# Fitting a minibinder to a TusA family sulfurtransferase

The surface this binder covers is made of helices and neighboring loops, with exposed hydrophobic and aromatic side chains beside a cluster of acidic ones. It belongs to a sulfurtransferase TusA family protein from Thermoprotei, and the binder is a helical minibinder of 94 residues.

Target sequence: MKGHPNENLVISYKIDKVIDARGVMCPGPILMLTSTLTNMPQGSIIMVIARDPAFEEDLKSWSAYSGNEILDIKRSGEEIIAIIRKNR

Starting binder sequence: SEESEVDELLRIVKEFRKKLGGDGEHIFHIYRLAVRLKRYLKTTDPEEREYLKRQVEYALKVLEEMLSKSSSDDEVDEKMRMILKMLKRLFEKN

Folding the sequences together gives this model.
């Protein structure tokens, strides 16, 4: 019965906003993310969908820099789907 | 070497990043640009080189626009503009 909370899609996040960045080259998806977060309260949860293979590395570096938290990253085909919580 | 010049610029940007803590979004992106440029200068894979070239070109365009809107009285912003110009010159030589 008890699975790991971070391993599969059985954990639903209450997504406050979805950013579709699939046509955007890095650093564009991070710029869209930070622009969107500016207008959201602390604790907000955002989903970002990207295709640029550099997105995951950029996002991890950004998370460490900004203090905002990556709750999940997964690949689905050529898409990268990330779930982020605003901590700052 | 051009790679060692990028390493020196990276060191300077890291120092500003530490001091500002999470403030200064443009500083983060200049740091990422320098990382991409270093990889561009080092890679021997033609497909990776072309991919990185496009990323550096796009990042330069975005950052030049971002910094053109920032206050010229801010000492950090002036330093970041200088670093961005130096990174651009290194890219254009290669």
């Amino acid at each position: 019965m008890k699975g790991h909370p971070n391993e599969n899609l059985v954990i639903s996040y209450k997504i406050d906003k979805v950013i579709d960045a699939r046509g955007v080259m890095c650093p564009g998806p991070i710029l869209m993310l930070t622009s969107t977060l500016t207008n959201m309260p602390q604790g907000s949860i955002i989903m970002v969908i990207a295709r640029d293979p550099a997105f995951e590395e950029d996002l991890k570096s950004w998370s460490a820099y900004s203090g905002n938290e990556i709750l999940d990253i997964k690949r689905s085909g050529e898409e990268i789907i990330a779930i982020i919580r605003k901590n700052r | 070497s051009e790679e060692s010049e990028v390493d020196e610029l990276l060191r300077i940007v890291k120092e500003f990043r530490k001091k500002l803590g999470g403030d200064g979004e443009h500083i983060f992106h200049i740091y990422r640009l320098a990382v991409r440029l270093k990889r561009y200068l080092k890679t021997t894979d033609p497909e990776e080189r072309e991919y990185l070239k496009r990323q550096v070109e796009y990042a330069l365009k975005v950052l030049e626009e971002m910094l053109s809107k920032s206050s010229s009285d801010d000492e950090v912003d002036e330093k970041m503009r200088m670093i961005l110009k130096m990174l651009k010159r290194l890219f254009e030589k290669n």

All structures and outcomes here are computed from predicted models of the interface, not measured. Each mutant is built on and compared with the baseline, the best design so far. Mutations are always in the binder.

## 1. R36Y

R36, on binder helix 2, forms a salt bridge with target D58. What happens when tyrosine takes its place?

Result: Predicted affinity falls sharply. The mutant cannot be placed reliably on the target, so the lost charge pair is only a plausible cause.

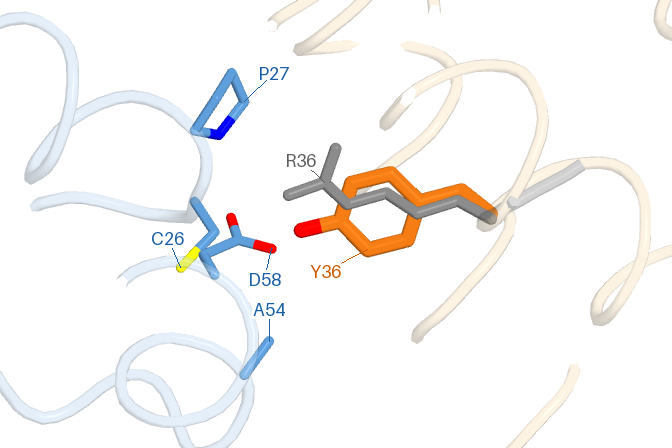
R36Y, laid onto the earlier design's pose, near target C26, P27, A54 and D58, with the old side chain gray, the new one orange and target residues blue. Throughout, dashed lines are the polar contacts of just the one model drawn; some don't hold up in repeat predictions, and the text doesn't count them.

## 2. R17M

R17, on binder helix 1, lies against target Y65. How does methionine compare?

Result: The mutant ranks higher and becomes the baseline. M17 still rests on Y65, while binder D23 trades a backbone hydrogen bond with that residue for a salt bridge with target R88. A flexible, uncharged chain may suit the aromatic ring, though the new bridge could also contribute.

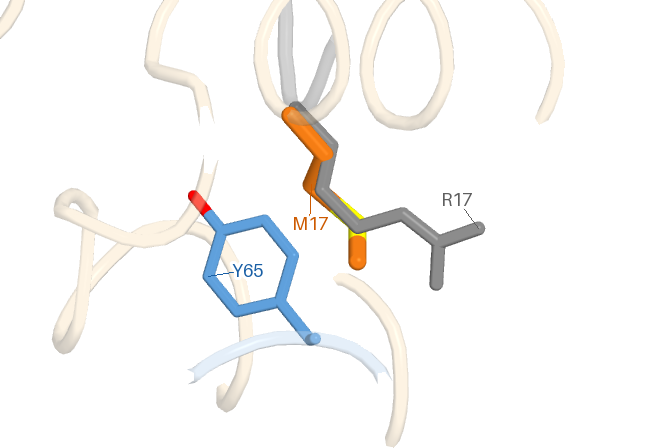
R17M beside target Y65.

## 3. E25I

E25, on binder helix 2, touches target T34 and hydrogen bonds to it. What does nonpolar isoleucine do here?

Result: It is predicted to impair binding. I25 still touches T34, but its side chain cannot accept a hydrogen bond. That loss probably matters, even though binder H29 picks up a bond to the same threonine.

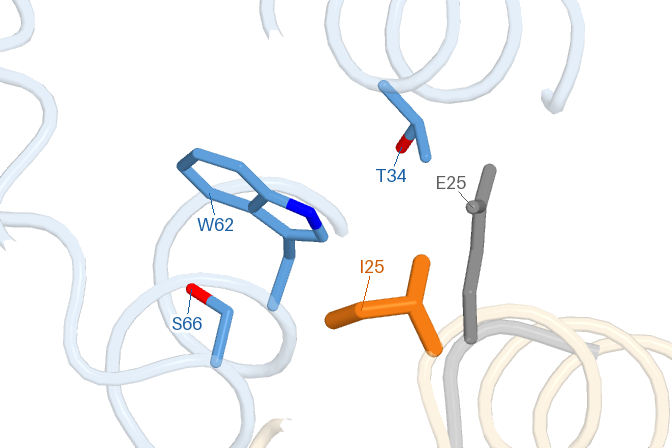
E25I with target T34, W62 and S66.

## 4. G22V

G22, in the loop between binder helices 1 and 2, only grazes target Y65, S66 and R88. What comes of giving it a side chain?

Result: The calculation disfavors it. Valine makes hardly more contact. Binder G21 and E25 gain backbone hydrogen bonds to target Y65, but binder D23 loses its bridge to target R88, suggesting that the loop shifts without glycine's flexibility.

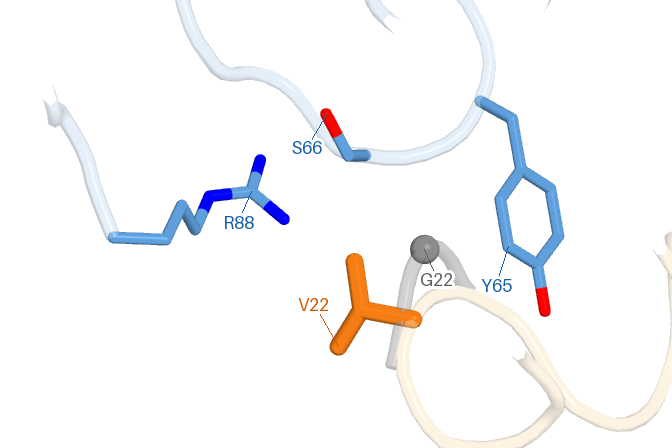
G22V near target Y65, S66 and R88.

## 5. R36F

In this baseline, binder R36 touches target C26 as well as pairing with D58. How does phenylalanine fare?

Result: The mutant ranks far lower, with no dependable bound arrangement. As with tyrosine, the likely problem is a neutral ring where a positive charge met the target's acid.

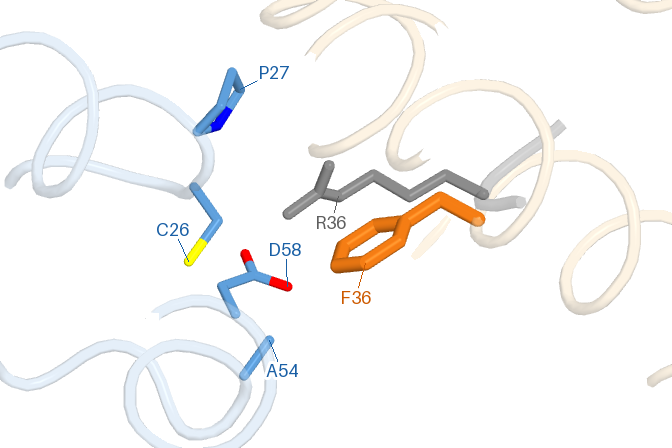
R36F with target C26, P27, A54 and D58.

## 6. M17L + Q55E + A59K + M66F

Binder M17 rests on target Y65, while Q55, A59 and M66 on binder helix 3 touch target M25, P27 and L31, respectively. What if they change together?

Result: This is expected to be a much weaker binder. L17 keeps its contact, but E55 and F66 largely lose theirs. K59 bridges to target D58, while binder R36 switches from that acid to target E57. The lysine may be displacing R36, but no mutation can be blamed alone.

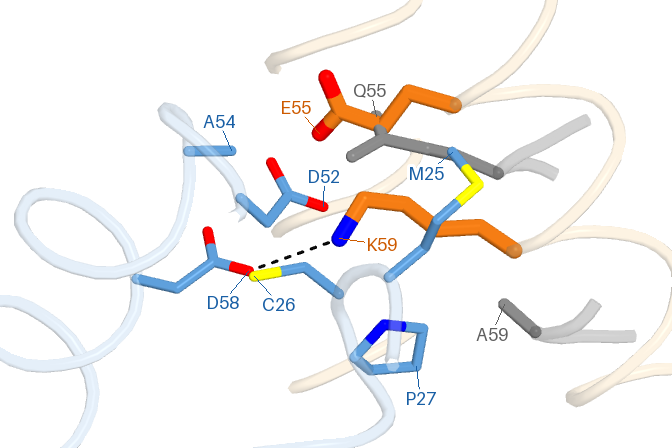
Q55E + A59K with target M25, C26, P27, D52, A54 and D58.

## 7. H29L

H29, on binder helix 2, sits against target I30 and L31. What does leucine change?

Result: Predicted affinity rises, and H29L joins R17M in the baseline. L29 contacts target P27 and L31. This patch is nonpolar, so a hydrocarbon side chain probably matches it better than histidine's polar ring.

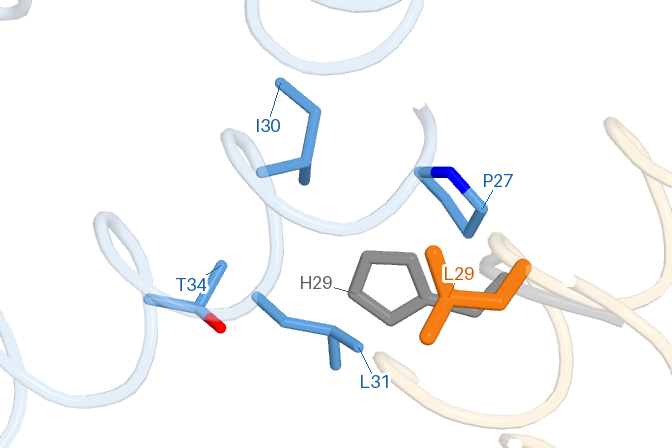
H29L among target P27, I30, L31 and T34.

## 8. R36Y

Binder R36 still pairs with target D58. How does tyrosine fare now that the binder carries M17 and L29?

Result: The mutant ranks lower. This time there is a structure to interpret: Y36 lies against target C26, P27 and D58 and hydrogen bonds to the aspartate, while binder Y51 and Q55 lose hydrogen bonds. A neutral hydroxyl seems an incomplete substitute for the charge.

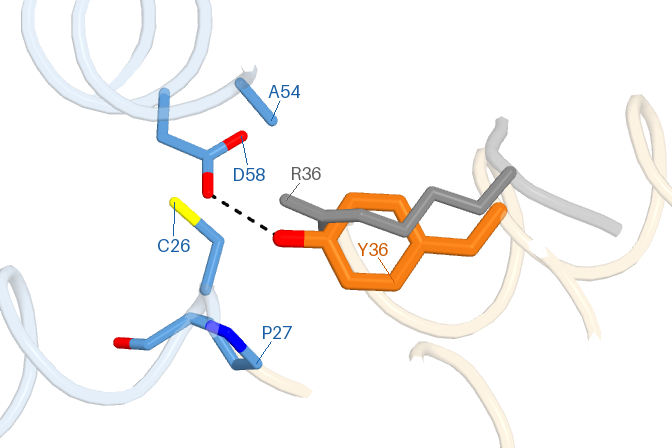
R36Y beside target C26, P27, A54 and D58.

## 9. F28Y

F28, on binder helix 2, nestles against target S61, W62 and Y65. What difference does an added hydroxyl make?

Result: Predicted affinity drops steeply. Y28 keeps those neighbors and adds hydrogen bonds to the backbone of target D58 and W62, so the contacts do not explain the drop. Perhaps stripping water from the hydroxyl costs more than the bonds return.

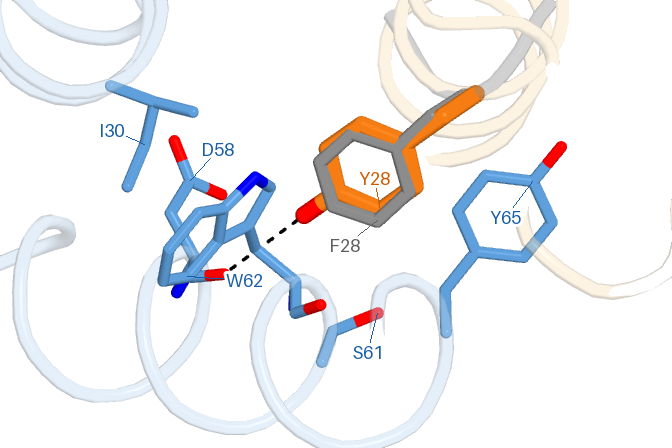
F28Y with target I30, D58, S61, W62 and Y65.

## 10. R32F

R32, on binder helix 2, bridges to target E57 and D58 and touches S61. What happens with an aromatic ring here?

Result: The calculation strongly disfavors it. F32 meets target P27, I30 and D58 but cannot form salt bridges, and binder D23 and Q55 also lose polar contacts. The new packing apparently cannot replace a positive charge beside these acids.

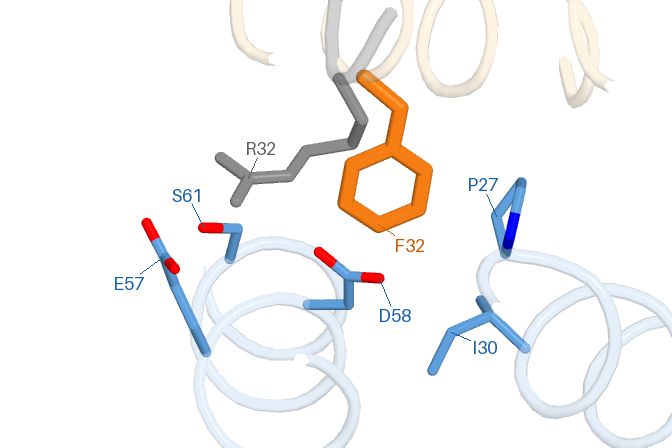
R32F with target P27, I30, E57, D58 and S61.

## 11. I27P + V35K + Q55R + Y58N

On binder helix 2, I27 skims target Y65 and V35 has no consistent partner. On helix 3, Q55 touches target M25 and hydrogen bonds to D52, while binder Y58 covers target M25, C26 and P27. How does this combination rank?

Result: It ranks higher, and all four mutations enter the baseline. R55 keeps the contact with target M25 and forms a salt bridge with D52. N58 hydrogen bonds to the backbone of target M25 and C26. Binder P27 and K35 make no lasting target contact, and binder R32 and Y51 let go of target E57 and D52, respectively. The new polar pairings may explain the gain, but none is tested alone.

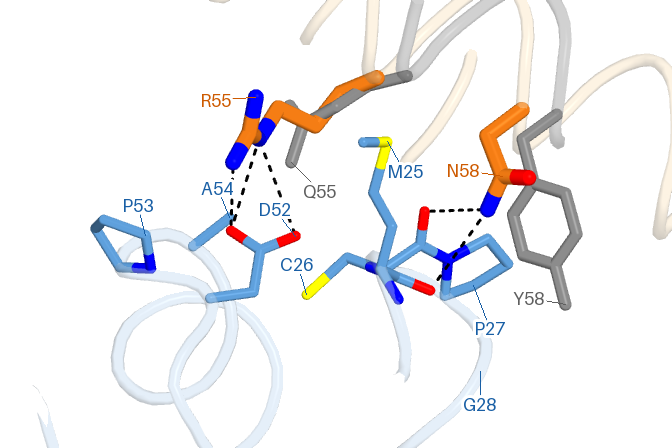
Q55R + Y58N with target M25, C26, P27, G28, D52, P53 and A54.

## 12. M17W + L29A + Y51W + A59V

Binder M17, L29 and A59 touch target Y65, L31 and P27, respectively. Y51, on binder helix 3, meets target P53 and hydrogen bonds to the backbone of A54. What does resizing these side chains do?

Result: It is predicted to impair binding severely. No trustworthy complex emerges, so crowding by the larger residues and a gap left by A29 remain guesses.

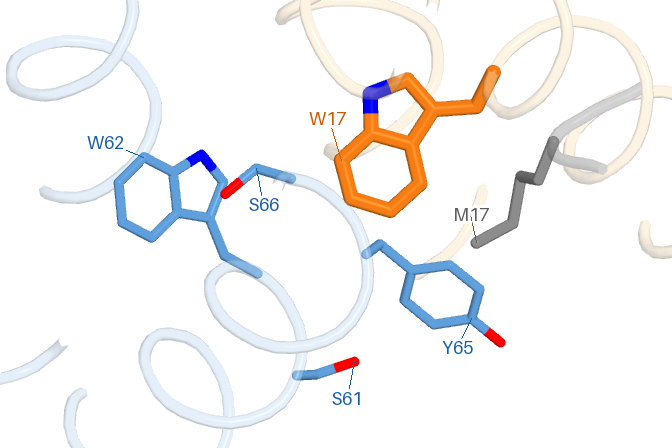
M17W near target S61, W62, Y65 and S66.

## 13. R54M

R54, on binder helix 3, leans on target M25. What if methionine meets methionine?

Result: The mutant is expected to be a weaker binder. M54 keeps the contact, but binder Y51 loses its hold on target P53 and A54, and binder N58 loses its bond to the backbone of target M25. These indirect losses may outweigh the contacts gained elsewhere.

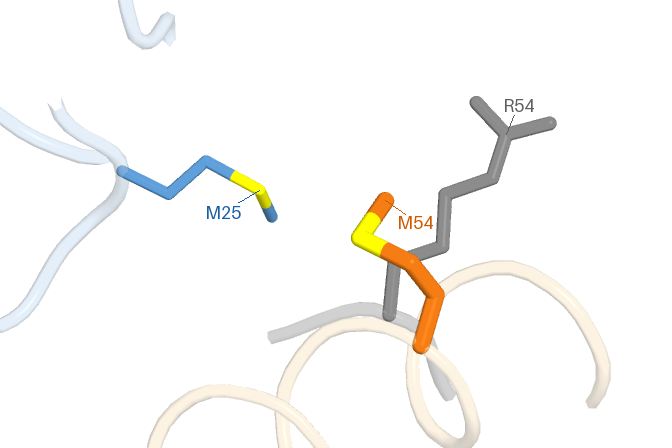
R54M beside target M25.

## 14. M17H

Binder M17 lies on target Y65 and also makes a backbone hydrogen bond to it. How does histidine compare?

Result: It ranks far lower. H17 still touches Y65, but the hydrogen bond is gone. Since arginine also trails methionine here, a flexible nonpolar chain seems the better match.

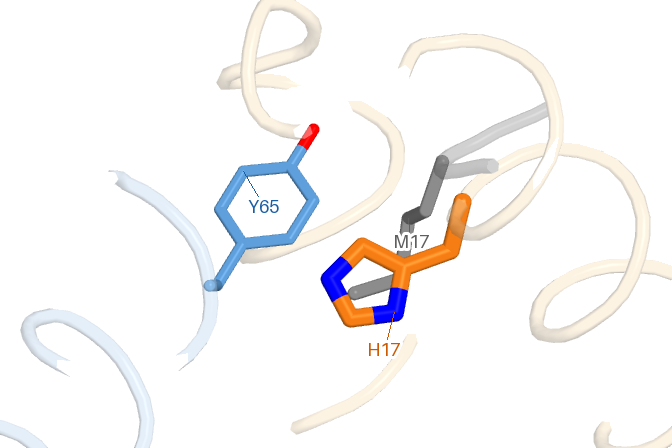
M17H beside target Y65.

## 15. L20Y + F28L + L29F + R39I

L20, on binder helix 1, brushes target Y65. On helix 2, F28 meets target S61, W62 and Y65, L29 touches target L31, and R39 pairs with target E57. What follows from replacing all four?

Result: Predicted affinity falls a long way, and the binder's placement becomes uncertain. Losing the F28 ring or the R39 charge could contribute, but the effects cannot be separated.

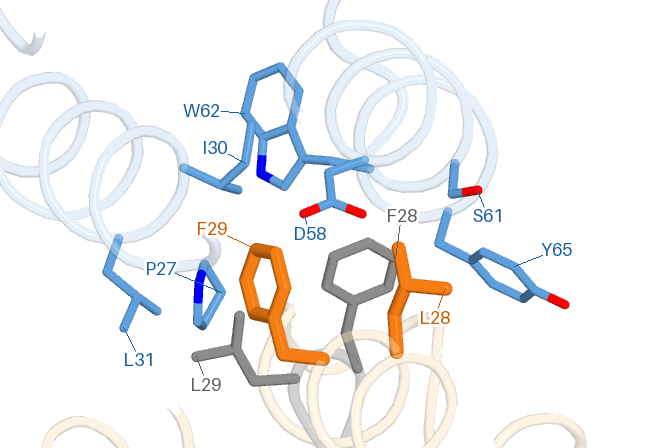
F28L + L29F with target P27, I30, L31, D58, S61, W62 and Y65.

## 16. R32S + R39Q + Y51A + A59S

Binder R32 and R39 pair with target D58 and E57, respectively. Binder Y51 engages target P53 and A54, and A59 touches target P27. How do these mostly smaller replacements do?

Result: They are heavily disfavored by the calculation. S59 keeps its contact, but S32 and A51 disengage and Q39 scarcely reaches target E57. Removing salt bridges and aromatic packing together probably accounts for the fall.

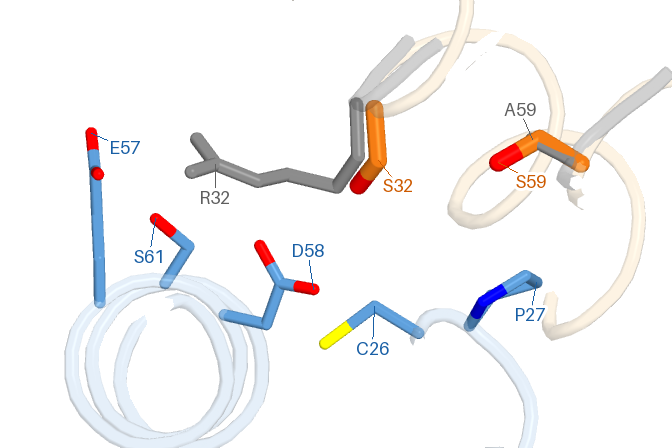
A59S + R32S with target C26, P27, E57, D58 and S61.

## 17. R36V

Binder R36 bridges to target D58, and only rings have replaced it so far. What about a small branched residue?

Result: Predicted affinity falls. V36 makes no persistent target contact, and binder R55 loses its bridge to target D52. Small and large neutral residues both trail arginine, which points to charge and reach as the likely needs.

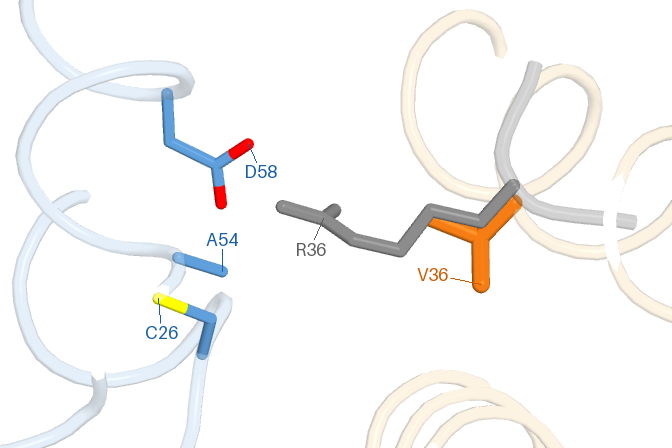
R36V near target C26, A54 and D58.

## 18. D23R + E25I + R32L + A59G

Binder loop residue D23 pairs with target R88, E25 hydrogen bonds to target T34, R32 bridges to target D58, and A59 touches target P27. What is the combined effect of changing them?

Result: The mutant ranks lower. I25 and L32 still touch their partners without the polar bonds, while R23 and G59 make only glancing contact. R23 may also be repelled by target R88. Only E25I has been tested alone, and it was disfavored then too.

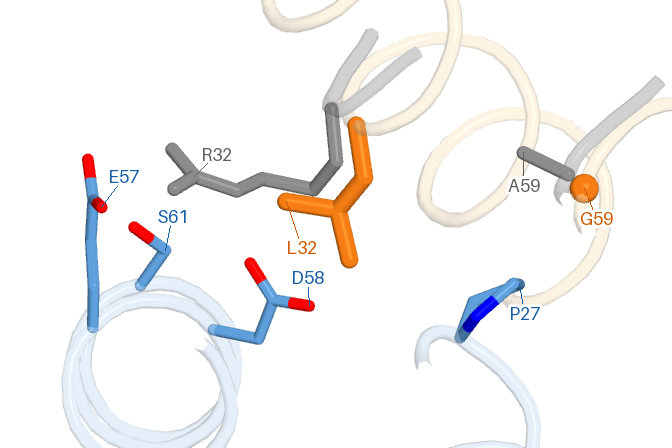
R32L + A59G with target P27, E57, D58 and S61.

## 19. R32H + R36K + R54K + N58Q

Binder R32 and R36 both pair with target D58, R54 touches target M25, and N58 bonds to the backbone of target M25 and C26. How do chemically related substitutes behave?

Result: This is expected to be a far weaker binder. H32 and K36 form no bridges, K54 disengages, and Q58 touches target M25 without the backbone bonds. Binder R39 and Y51 also lose their partners. Exact length and geometry appear to matter, though each mutation's share is unknown.

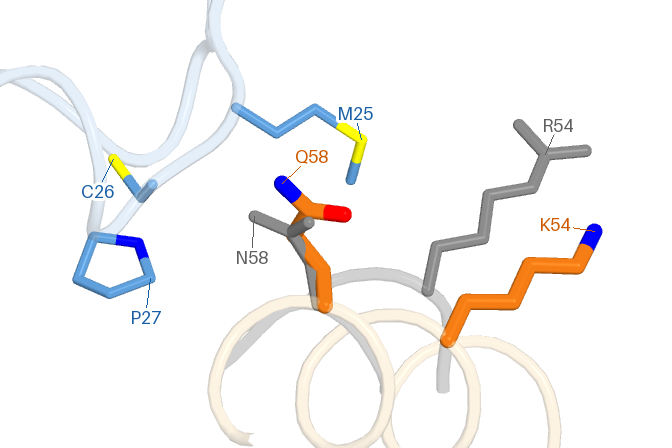
N58Q + R54K with target M25, C26 and P27.

## What this target wants from a binder

The best design is mutant 11, which carries R17M + I27P + H29L + V35K + Q55R + Y58N. It ranks far above the start, and its interface is predicted with confidence.

Final binder sequence: SEESEVDELLRIVKEFMKKLGGDGEHPFLIYRLAKRLKRYLKTTDPEEREYLKRRVENALKVLEEMLSKSSSDDEVDEKMRMILKMLKRLFEKN

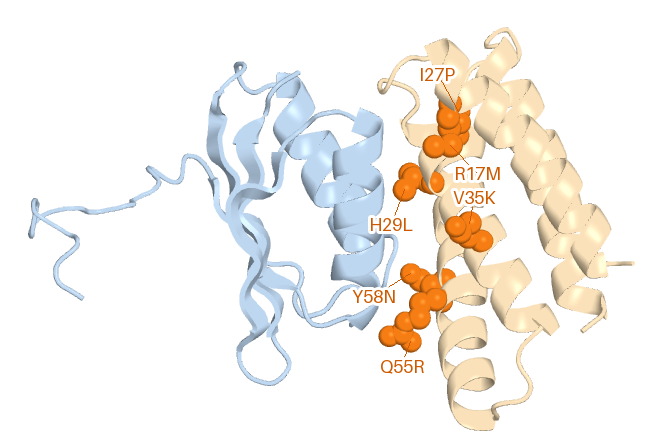
The whole final complex, with the target pale blue, the binder pale orange and side chains that differ from the start as orange spheres.

At the target's acidic cluster, the predictions favor arginines: binder R32 and R36 facing target D58, R39 facing target E57, and R55 facing target D52. The evidence is firmest for R32 and R36, which are tested individually.

On the hydrophobic surface, they favor nonpolar binder residues: M17 on target Y65, F28 against target S61, W62 and Y65, and L29 on target L31.

Around these, the favored design keeps a flexible G22, pairs D23 with target R88, bonds E25 to target T34, and lays R54 on target M25. Binder Y51 and N58 hydrogen bond to the target's backbone, and a small A59 fits against target P27, though these three are changed only in combinations.

The predictions argue against neutral residues at binder positions 32 and 36, polar rings at 17 and 28, and the assumption that similar side chains are interchangeable. As F28Y shows, added hydrogen bonds need not raise predicted affinity.